Q: The target is a bacterial RelE/ParE family toxin from a type II toxin-antitoxin system: MAYKLAIPEHTEHQIDKCISYIVNTLRNPSAASAVLDDIEHAYDLLEETAESFAFCKDPYLQSKGYRKLTLEKHDYVFIYRVDGETVYLAGFFHMLENYRTKL

The starting binder is a nanobody: QVQLVESGGGLVQPGGSLRLSCVASGFTSETFSDSSFGWFRQAPGKEREGLSLIGNAGSRFTSYSDSVKGRFTISRDNAKNTVYLQMNSLKPEDTAVYYCVAVVYEGGDVYEYWGQGTQVTVSS

Structure prediction before any mutation:
Amino acid sequence: MAYKLAIPEHTEHQIDKCISYIVNTLRNPSAASAVLDDIEHAYDLLEETAESFAFCKDPYLQSKGYRKLTLEKHDYVFIYRVDGETVYLAGFFHMLENYRTKL
Amino acid sequence: QVQLVESGGGLVQPGGSLRLSCVASGFTSETFSDSSFGWFRQAPGKEREGLSLIGNAGSRFTSYSDSVKGRFTISRDNAKNTVYLQMNSLKPEDTAVYYCVAVVYEGGDVYEYWGQGTQVTVSS
């Protein structure tokens, strides 16, 4: 079964801020491109098999049905939930963020 | 020989629009399609500033800095090996030399290629 991604504006903004920081502040388009590739890989995984990844370990997030997908090569996570055939990408965060308070 | 050549700069009044082009010569269609591209700018006396990035031809991704989001749009035409920057609602602080960059993967290495730049001046 294939899933459809629902990427809300706030999640797109979180991604844009990450990439923009790497491009603008770090002046490193190669690193930005690498993170982008890792994000696109994550999208492919979610479109194919979103329910294969674990629920968040935080009890509050878990009770809300949130799952976590960590990027393969970079220290970022998607927090998401599945609603029927739709994957709702609730947020994009650095792994060290306290993202519970931001969901 | 890989080369990026920007064009489309010039003098424009505040609130106006320009479209910059970045022609990638020496790229095969495959290399161009596999590459990511970006736009940077540099105003006199300032550090180079990243504005936007567009993923390879199969990507769904574009990114913008907060300073240009909503006003600038990056796009690519893979048939013409060309990347564009549509700039709307231009402001005097957008005055700068604008550079195109290509991020190219080959043989497990990453290469950056930069254009020579095109001047944009926003002035009454």
């Amino acid at each position: 079964m294939a899933y459809k991604l629902a990427i809300p504006e706030h999640t797109e903004h979180q991604i844009d801020k990450c990439i923009s920081y790497i491009v603008n502040t770090l002046r490193n388009p190669s690193a930005a491109s690498a993170v982008l590739d890792d994000i696109e890989h994550a999208y492919d995984l979610l479109e194919e098999t979103a329910e294969s990844f674990a629920f968040c370990k935080d009890p509050y997030l878990q009770s809300k049905g949130y799952r976590k997908l960590t990027l393969e090569k970079h220290d970022y996570v998607f927090i998401y939930r599945v609603d029927g055939e739709t994957v709702y990408l609730a947020g994009f965060f650095h792994m060290l963020e306290n993202y519970r308070t931001k969901l | 020989q890989v080369q990026l050549v920007e064009s489309g700069g010039g003098l424009v009044q505040p609130g106006g629009s320009l479209r910059l082009s970045c022609v990638a010569s020496g790229f095969t269609s495959e290399t161009f399609s596999d590459s990511s591209f970006g736009w940077f700018r540099q105003a006199p006396g300032k550090e180079r500033e990243g504005l936007s990035l567009i993923g390879n031809a199969g990507s769904r991704f574009t990114s913008y800095s907060d300073s240009v989001k909503g006003r600038f749009t990056i796009s690519r035409d893979n048939a013409k090996n060309t990347v564009y920057l549509q700039m709307n609602s231009l402001k005097p602080e957008d005055t700068a030399v604008y550079y195109c960059v290509a991020v190219v993967y080959e043989g497990g290495d990453v290469y950056e290629y930069w254009g020579q730049g095109t001047q944009v001046t926003v002035s009454s």

Where do they meet?

A: Mainly on the target's helices. The binder's CDR3 covers target Pro29, Ser30 and Ser33, while CDR2 lies across Ala32 and Leu36 and reaches acidic Glu40 and Glu47. The framework adds contacts around target Asp16, Val23 and Arg27. Numbering is sequential along each chain, with no antibody scheme. All structures and outcomes here are computed, and none has been tested experimentally.

Q: With the starting design as the reference, would Arg60Ile and Val101Ile make the complex more or less stable?

A: Less stable, by prediction. In the reference, CDR2's Arg60 forms a backbone hydrogen bond with target Glu40, rests against Tyr43 and pairs with Glu47, while CDR3's Val101 touches target Pro29. The mutant cannot be placed reliably. Losing the charge may matter, but either mutation could be responsible.

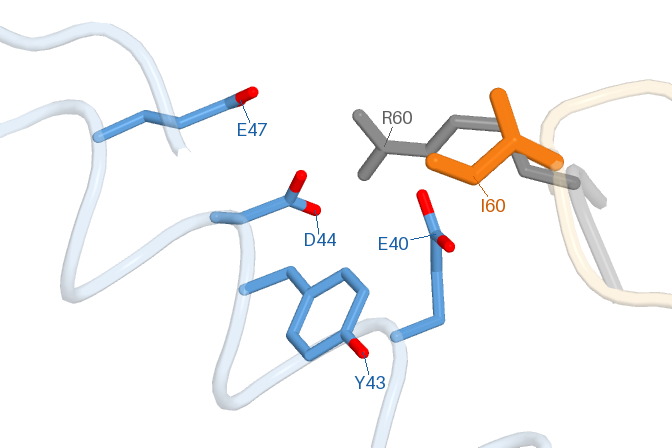
Arg60Ile beside target Glu40, Tyr43, Asp44 and Glu47, with the old side chain gray, the new one orange and target residues blue. Here and below, any dashes link polar atoms that lie close in one sampled model; the description keeps to bonds found in a majority of the models.

Q: What would you expect Val103Ser to do to binding?

A: The prediction is that it weakens it. Val103 in CDR3 sits against target Pro29, Ser30 and Ser33, and with serine no dependable pose emerges. A smaller, polar side chain probably covers this patch poorly.

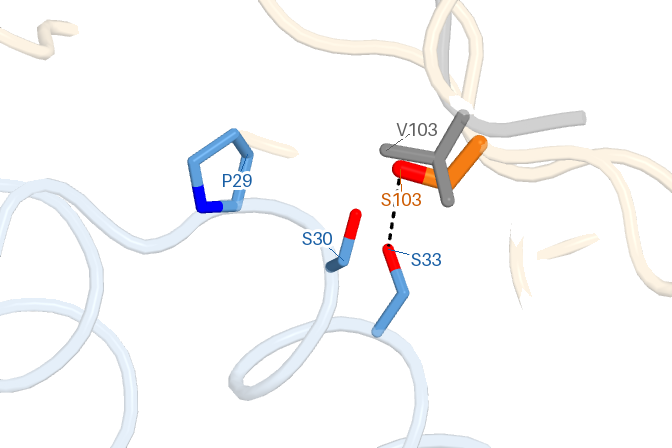
Val103Ser with target Pro29, Ser30 and Ser33.

Q: Is the mutant with Thr62Tyr and Val110Leu predicted to bind more strongly?

A: No, it appears comparable, so the reference stays. Binder position 62 only grazes target Asp16 with either residue. In CDR3, Leu110 lies against target Ser30 and Ala34, where valine merely brushes Ser30. However, binder Arg60 loses target Tyr43 and Glu47, so gains and losses may cancel.

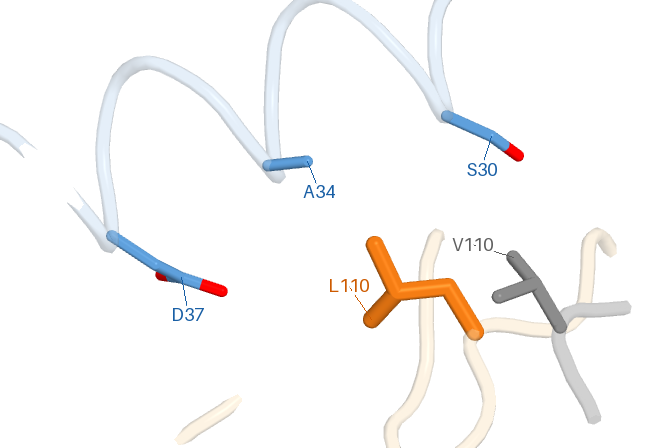
Val110Leu near target Ser30, Ala34 and Asp37.

Q: Does Val103Lys make it bind better?

A: No, it is predicted to bind worse. Valine's fit on target Pro29, Ser30 and Ser33 gives way to an uncertain placement. Lysine is long and charged, and this patch has no acidic side chain to reward it.

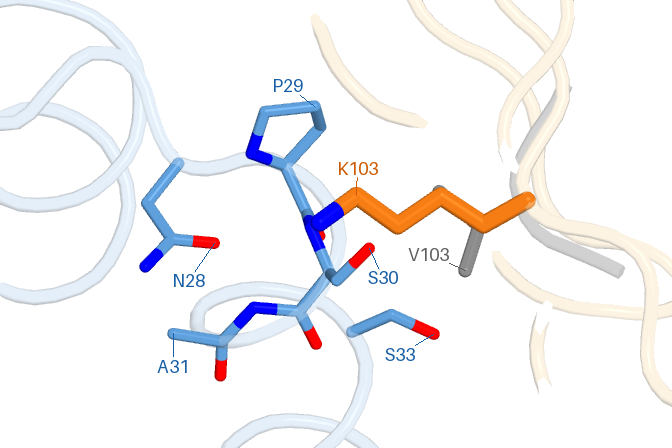
Val103Lys, laid onto the reference pose, near target Pro29, Ser30 and Ser33.

Q: What is the expected outcome of Val103Ile with Tyr105Arg?

A: Likely improved, and this mutant becomes the reference. Ile103 keeps valine's contacts. Arg105, also in CDR3, preserves tyrosine's hydrogen bond to target Ser33 and adds a salt bridge to Asp37. Framework Ser63 and the backbone of Tyr64 gain hydrogen bonds to target Asp16, while binder Val101 leaves Pro29. The new charge pair is a plausible contributor, but the mutations' effects are not separated.

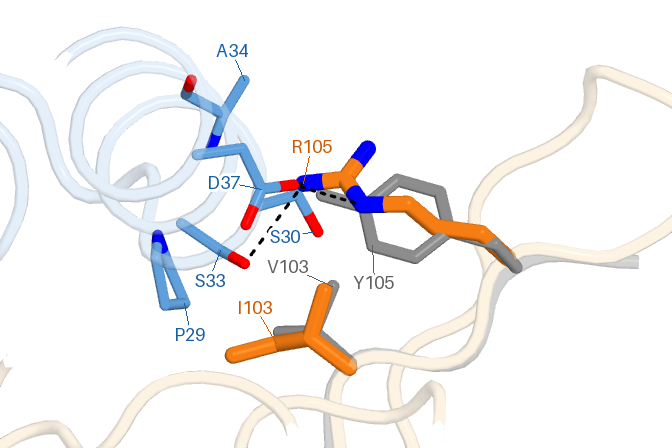
Val103Ile and Tyr105Arg with target Pro29, Ser30, Ser33 and Asp37.

Q: If Asn56Arg and Glu106Arg went in, would the complex be more or less stable?

A: It is modelled as more stable, and both join the reference. Asn56 in CDR2 has no lasting target contact, whereas Arg56 forms a salt bridge with target Asp37. Binder position 106 has no steady partner before or after. Both mutations make the binder more positive, which may suit this acidic surface.

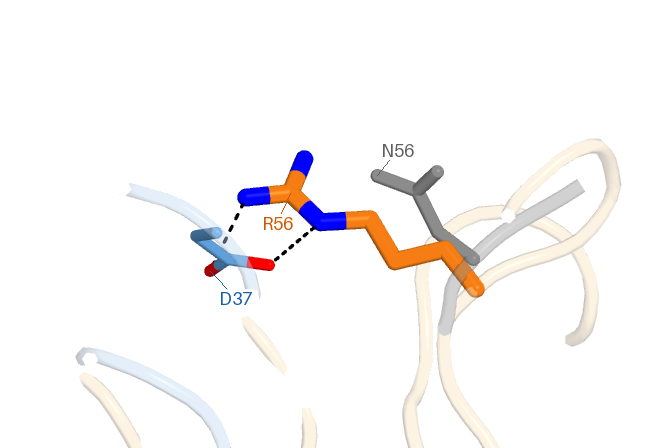
Asn56Arg with target Asp37.

Q: What would you expect from Leu53Val with Arg56Gln?

A: Much weaker predicted binding. Leu53 in CDR2 nestles against target Ala32, Ser33 and Leu36, and Arg56 pairs with Asp37. The mutant has no trustworthy pose. Valine shortens the hydrophobic reach and glutamine removes the charge, so both could contribute.

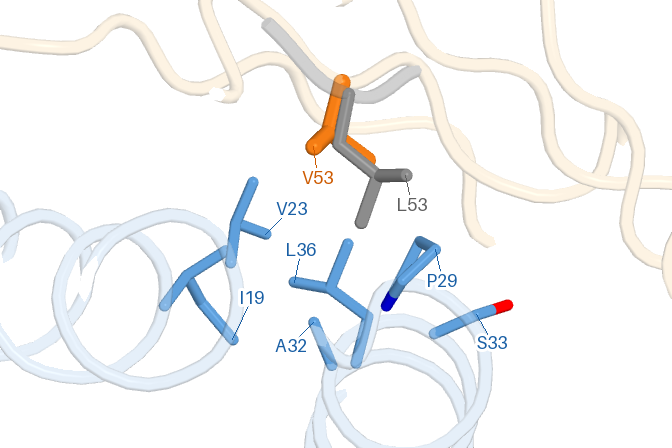
Leu53Val, overlaid on the reference pose, near target Ala32, Ser33 and Leu36.

Q: Is the Glu112His mutant predicted to bind more strongly?

A: No, it is predicted to bind more weakly. Glu112 in CDR3 lies against target Pro29 and Ser30, hydrogen bonding to both the side chain and backbone of Ser30. Histidine keeps Pro29 and the side-chain bond, but loses the backbone bond and the packing on Ser30. A carboxylate probably suits this start of a helix, where backbone NH groups tend to be exposed.

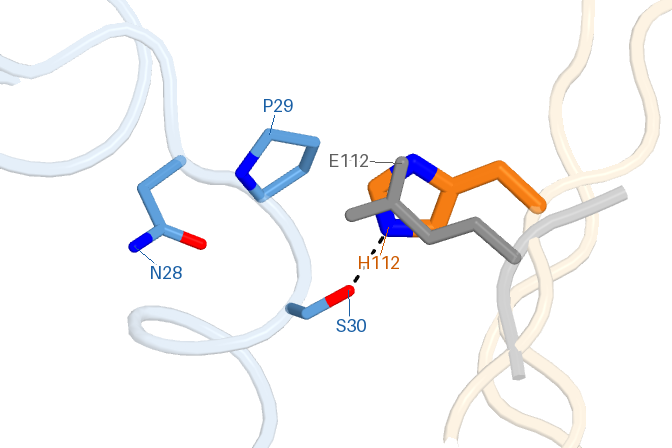
Glu112His beside target Asn28, Pro29 and Ser30.

Q: Do Arg60Met and Ile103Gly improve binding?

A: No, computed binding is far worse, and the binder's position becomes unclear. Methionine cannot reproduce Arg60's salt bridge to target Glu47, and glycine has no side chain to cover target Pro29, Ser30 and Ser33. How much each costs is unresolved.

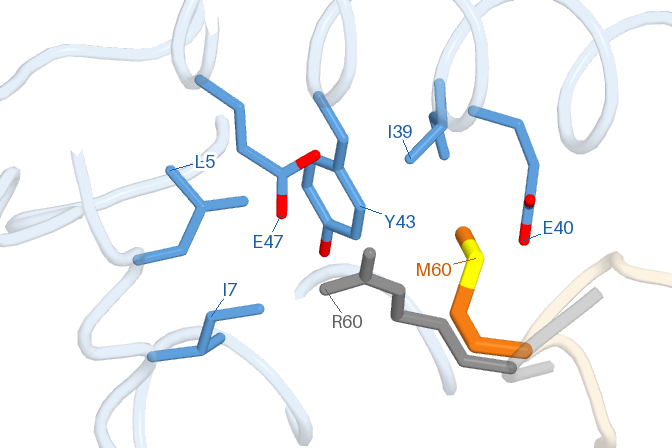
Arg60Met, placed on the reference pose, near target Glu40, Tyr43 and Glu47.

Q: How should Leu53Val with Phe61Tyr compare with the reference?

A: It is likely to be greatly impaired. Leu53 covers target Ala32, Ser33 and Leu36, while Phe61, also in CDR2, meets target Ile15, Leu36, Ile39, Glu40 and Tyr43. No convincing complex emerges for the mutant. Valine may leave a gap, and tyrosine's hydroxyl may sit badly in largely nonpolar surroundings.

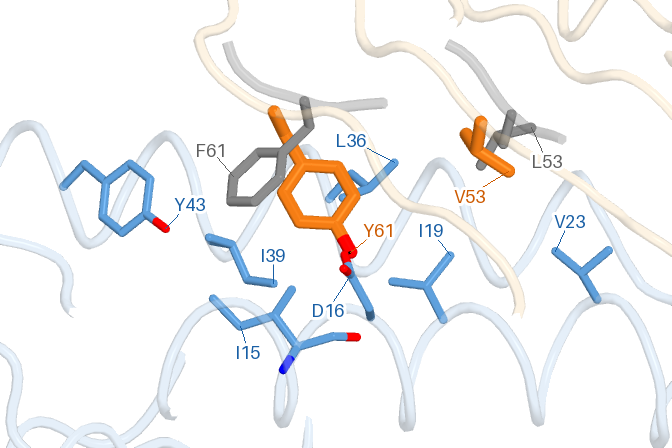
Phe61Tyr and Leu53Val among target Ile15, Ile19, Leu36, Ile39 and Tyr43.

Q: Would Arg56Tyr and Arg105Leu leave the complex more or less stable?

A: Far less stable in the prediction, with no settled pose. Both arginines pair with target Asp37, and Arg105 also hydrogen bonds to target Ser33. Neither replacement is charged, so Asp37 presumably loses its positive partners.

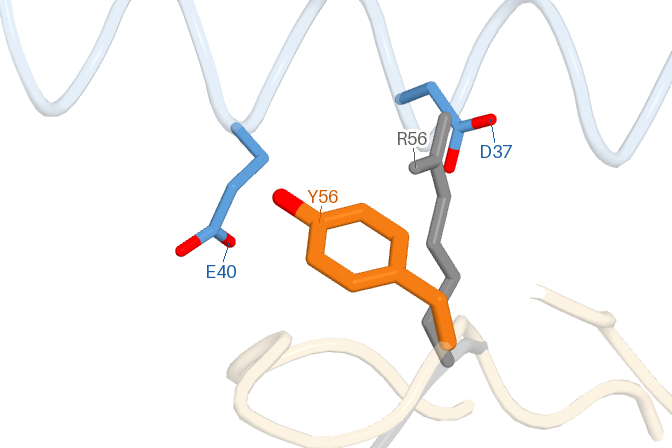
Arg56Tyr beside target Asp37 and Glu40.

Q: What would you expect Arg105Asn alone to do, if anything?

A: Probably nothing to predicted binding, and the reference keeps arginine. Asn105 holds neither the hydrogen bond to target Ser33 nor the salt bridge to Asp37. These seem dispensable here, perhaps because binder Arg56 still serves Asp37.

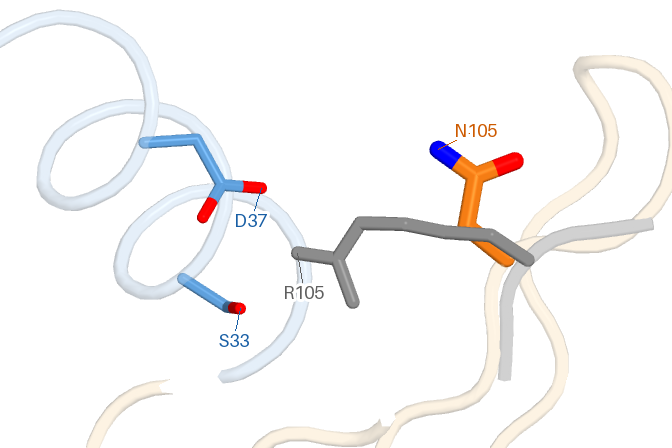
Arg105Asn with target Ser33 and Asp37.

Q: Is Ile103Val together with Arg105Asn predicted to bind more strongly?

A: No, it appears comparable and is not carried forward. Val103 covers the same target patch as isoleucine, and Asn105 only skims Asp37. Binder Phe61 and Val101 gain contact with target Ile19 and Pro29, respectively, while binder Gly50, Leu53 and Arg60 lose it with Asn24, Leu36 and Tyr43. Valine and isoleucine look interchangeable in this setting.

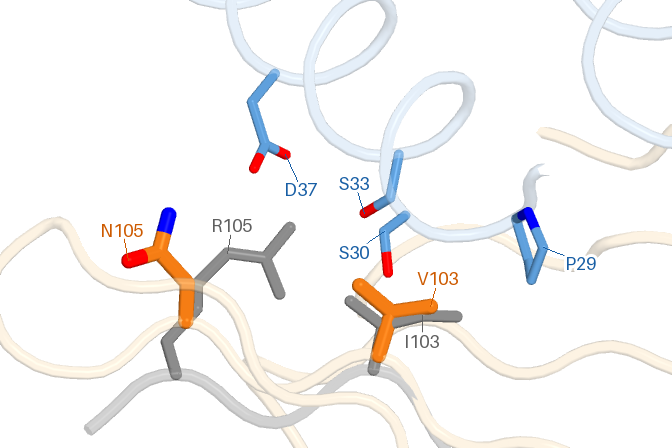
Ile103Val and Arg105Asn with target Pro29, Ser30, Ser33 and Asp37.

Q: Does it bind better with Leu53Ser and Glu112Tyr?

A: No, modelled binding is far worse, and the mutant cannot be positioned with confidence. Serine probably gives up leucine's hydrophobic contact with target Ala32 and Leu36, while bulky tyrosine may disrupt glutamate's hydrogen bonds to target Ser30. Either could account for the drop.

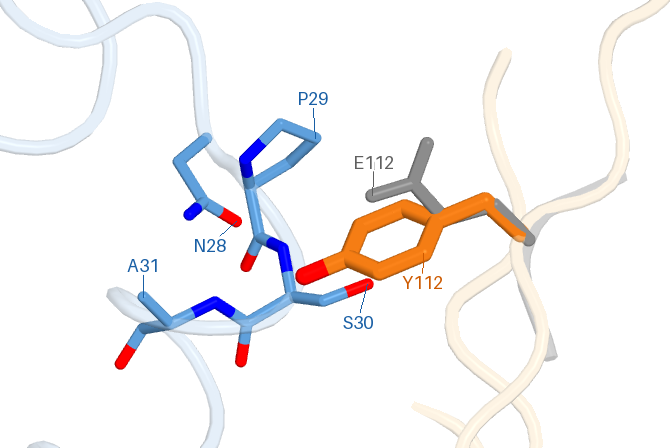
Glu112Tyr, laid onto the reference pose, near target Asn28, Pro29, Ser30 and Ala31.

Q: What outcome is expected for Ser36Gln with Arg56His?

A: Likely impaired relative to the reference. Ser36 in CDR1 hydrogen bonds to target Ser33, and Arg56 pairs with target Asp37. The mutant's geometry is uncertain, but glutamine may crowd serine's space, and histidine is shorter than arginine and mostly neutral.

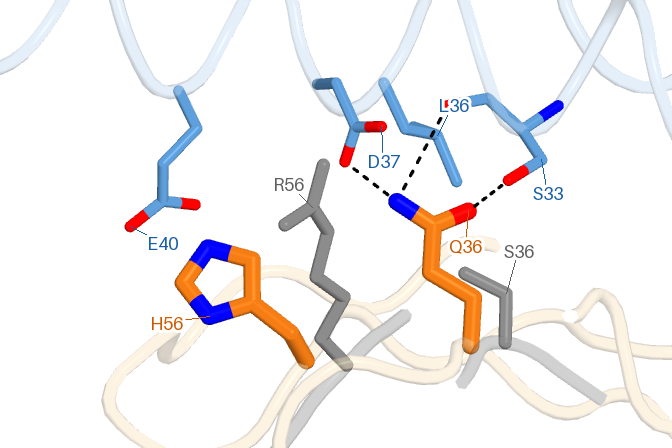
Ser36Gln and Arg56His near target Ser33, Leu36, Asp37 and Glu40.

Q: With Ile103Tyr, would the complex be more or less stable?

A: It is predicted to be far less stable. Isoleucine fits against target Pro29, Ser30 and Ser33, whereas tyrosine yields no reliable arrangement. The ring is probably too large. Together with the serine and lysine mutants, this suggests a need for a compact, branched hydrophobic residue.

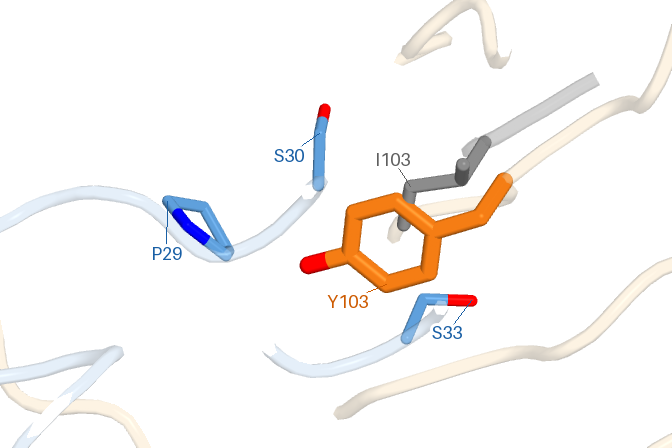
Ile103Tyr with target Pro29, Ser30 and Ser33.

Q: What would you expect Phe61Thr to do to binding?

A: Strengthen it greatly, according to the prediction, so this becomes the reference. Thr61 keeps phenylalanine's contacts with target Leu36, Glu40 and Tyr43 but gives up Ile15 and Ile39, and binder Ser59 now presses against Glu40. A smaller residue may let CDR2 settle better on the helix, though the contacts alone do not explain so large a gain.

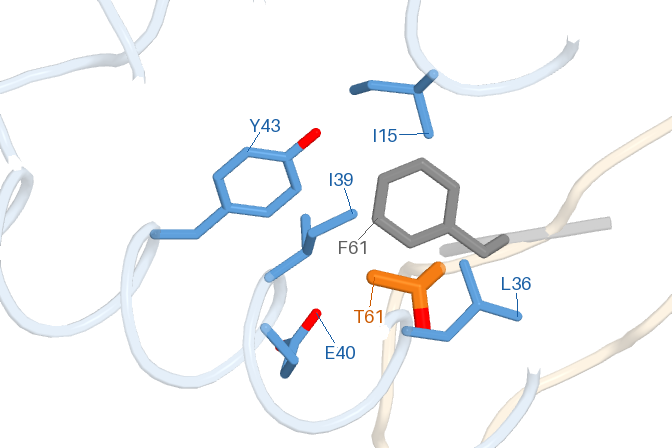
Phe61Thr among target Ile15, Leu36, Ile39, Glu40 and Tyr43.

Q: Is the Arg60Glu mutant predicted to bind more strongly?

A: No, its predicted binding is far weaker. In this reference, Arg60 lies along target Glu40 and Tyr43 and forms salt bridges with Glu40, Asp44 and Glu47. Glu60 makes no lasting contact, probably because those acids repel it. Binder Thr61 gains a hydrogen bond to Glu40 but leaves Tyr43, and binder Ser59 loses its bond to Glu40.

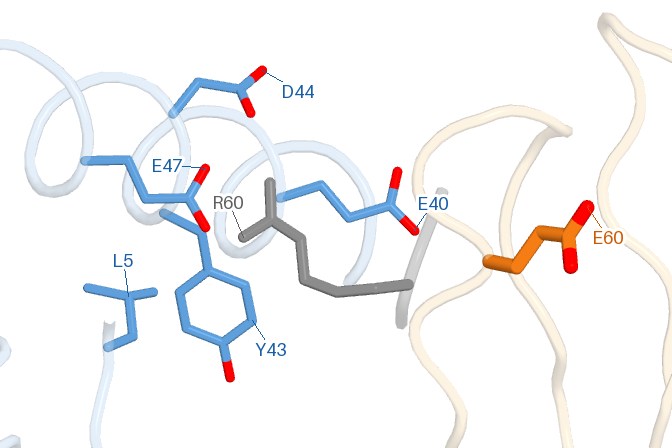
Arg60Glu near target Glu40, Tyr43, Asp44 and Glu47.

Q: Which design is best overall?

A: The one carrying Asn56Arg, Phe61Thr, Val103Ile, Tyr105Arg and Glu106Arg. It is predicted to be far better than the start, with a confidently modelled interface: QVQLVESGGGLVQPGGSLRLSCVASGFTSETFSDSSFGWFRQAPGKEREGLSLIGRAGSRTTSYSDSVKGRFTISRDNAKNTVYLQMNSLKPEDTAVYYCVAIVRRGGDVYEYWGQGTQVTVSS

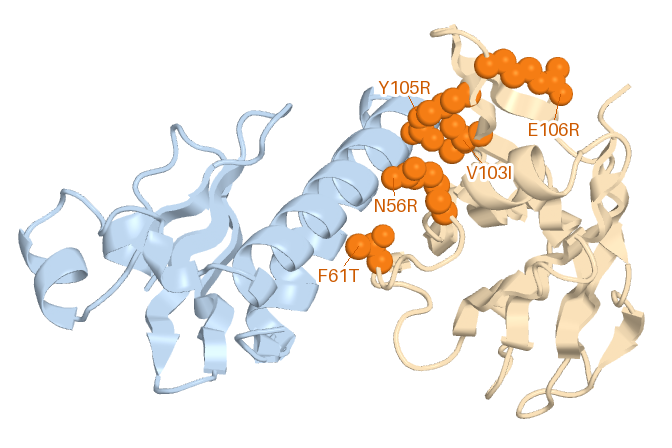
The final complex, with the target pale blue, the binder pale orange and side chains that differ from the start as orange spheres.

Q: What does this target want from a binder?

A: The predictions favor positive charge facing its acidic helix: binder Arg60 at target Glu40, Asp44 and Glu47, and binder Arg56 at Asp37. With Arg56 present, position 105 can be arginine or asparagine. They also favor isoleucine or valine at binder 103 over target Pro29, Glu112 bonded to target Ser30, and threonine over phenylalanine at 61. Binder Leu53 and Ser36 seem worth keeping, although they change only alongside other mutations. Framework contacts with target Asp16, Val23 and Arg27 complete the interface.

The predictions argue against an acid at binder 60, histidine at 112, shortening Leu53, removing both arginines from target Asp37, and tiny, polar, charged or aromatic residues at binder 103.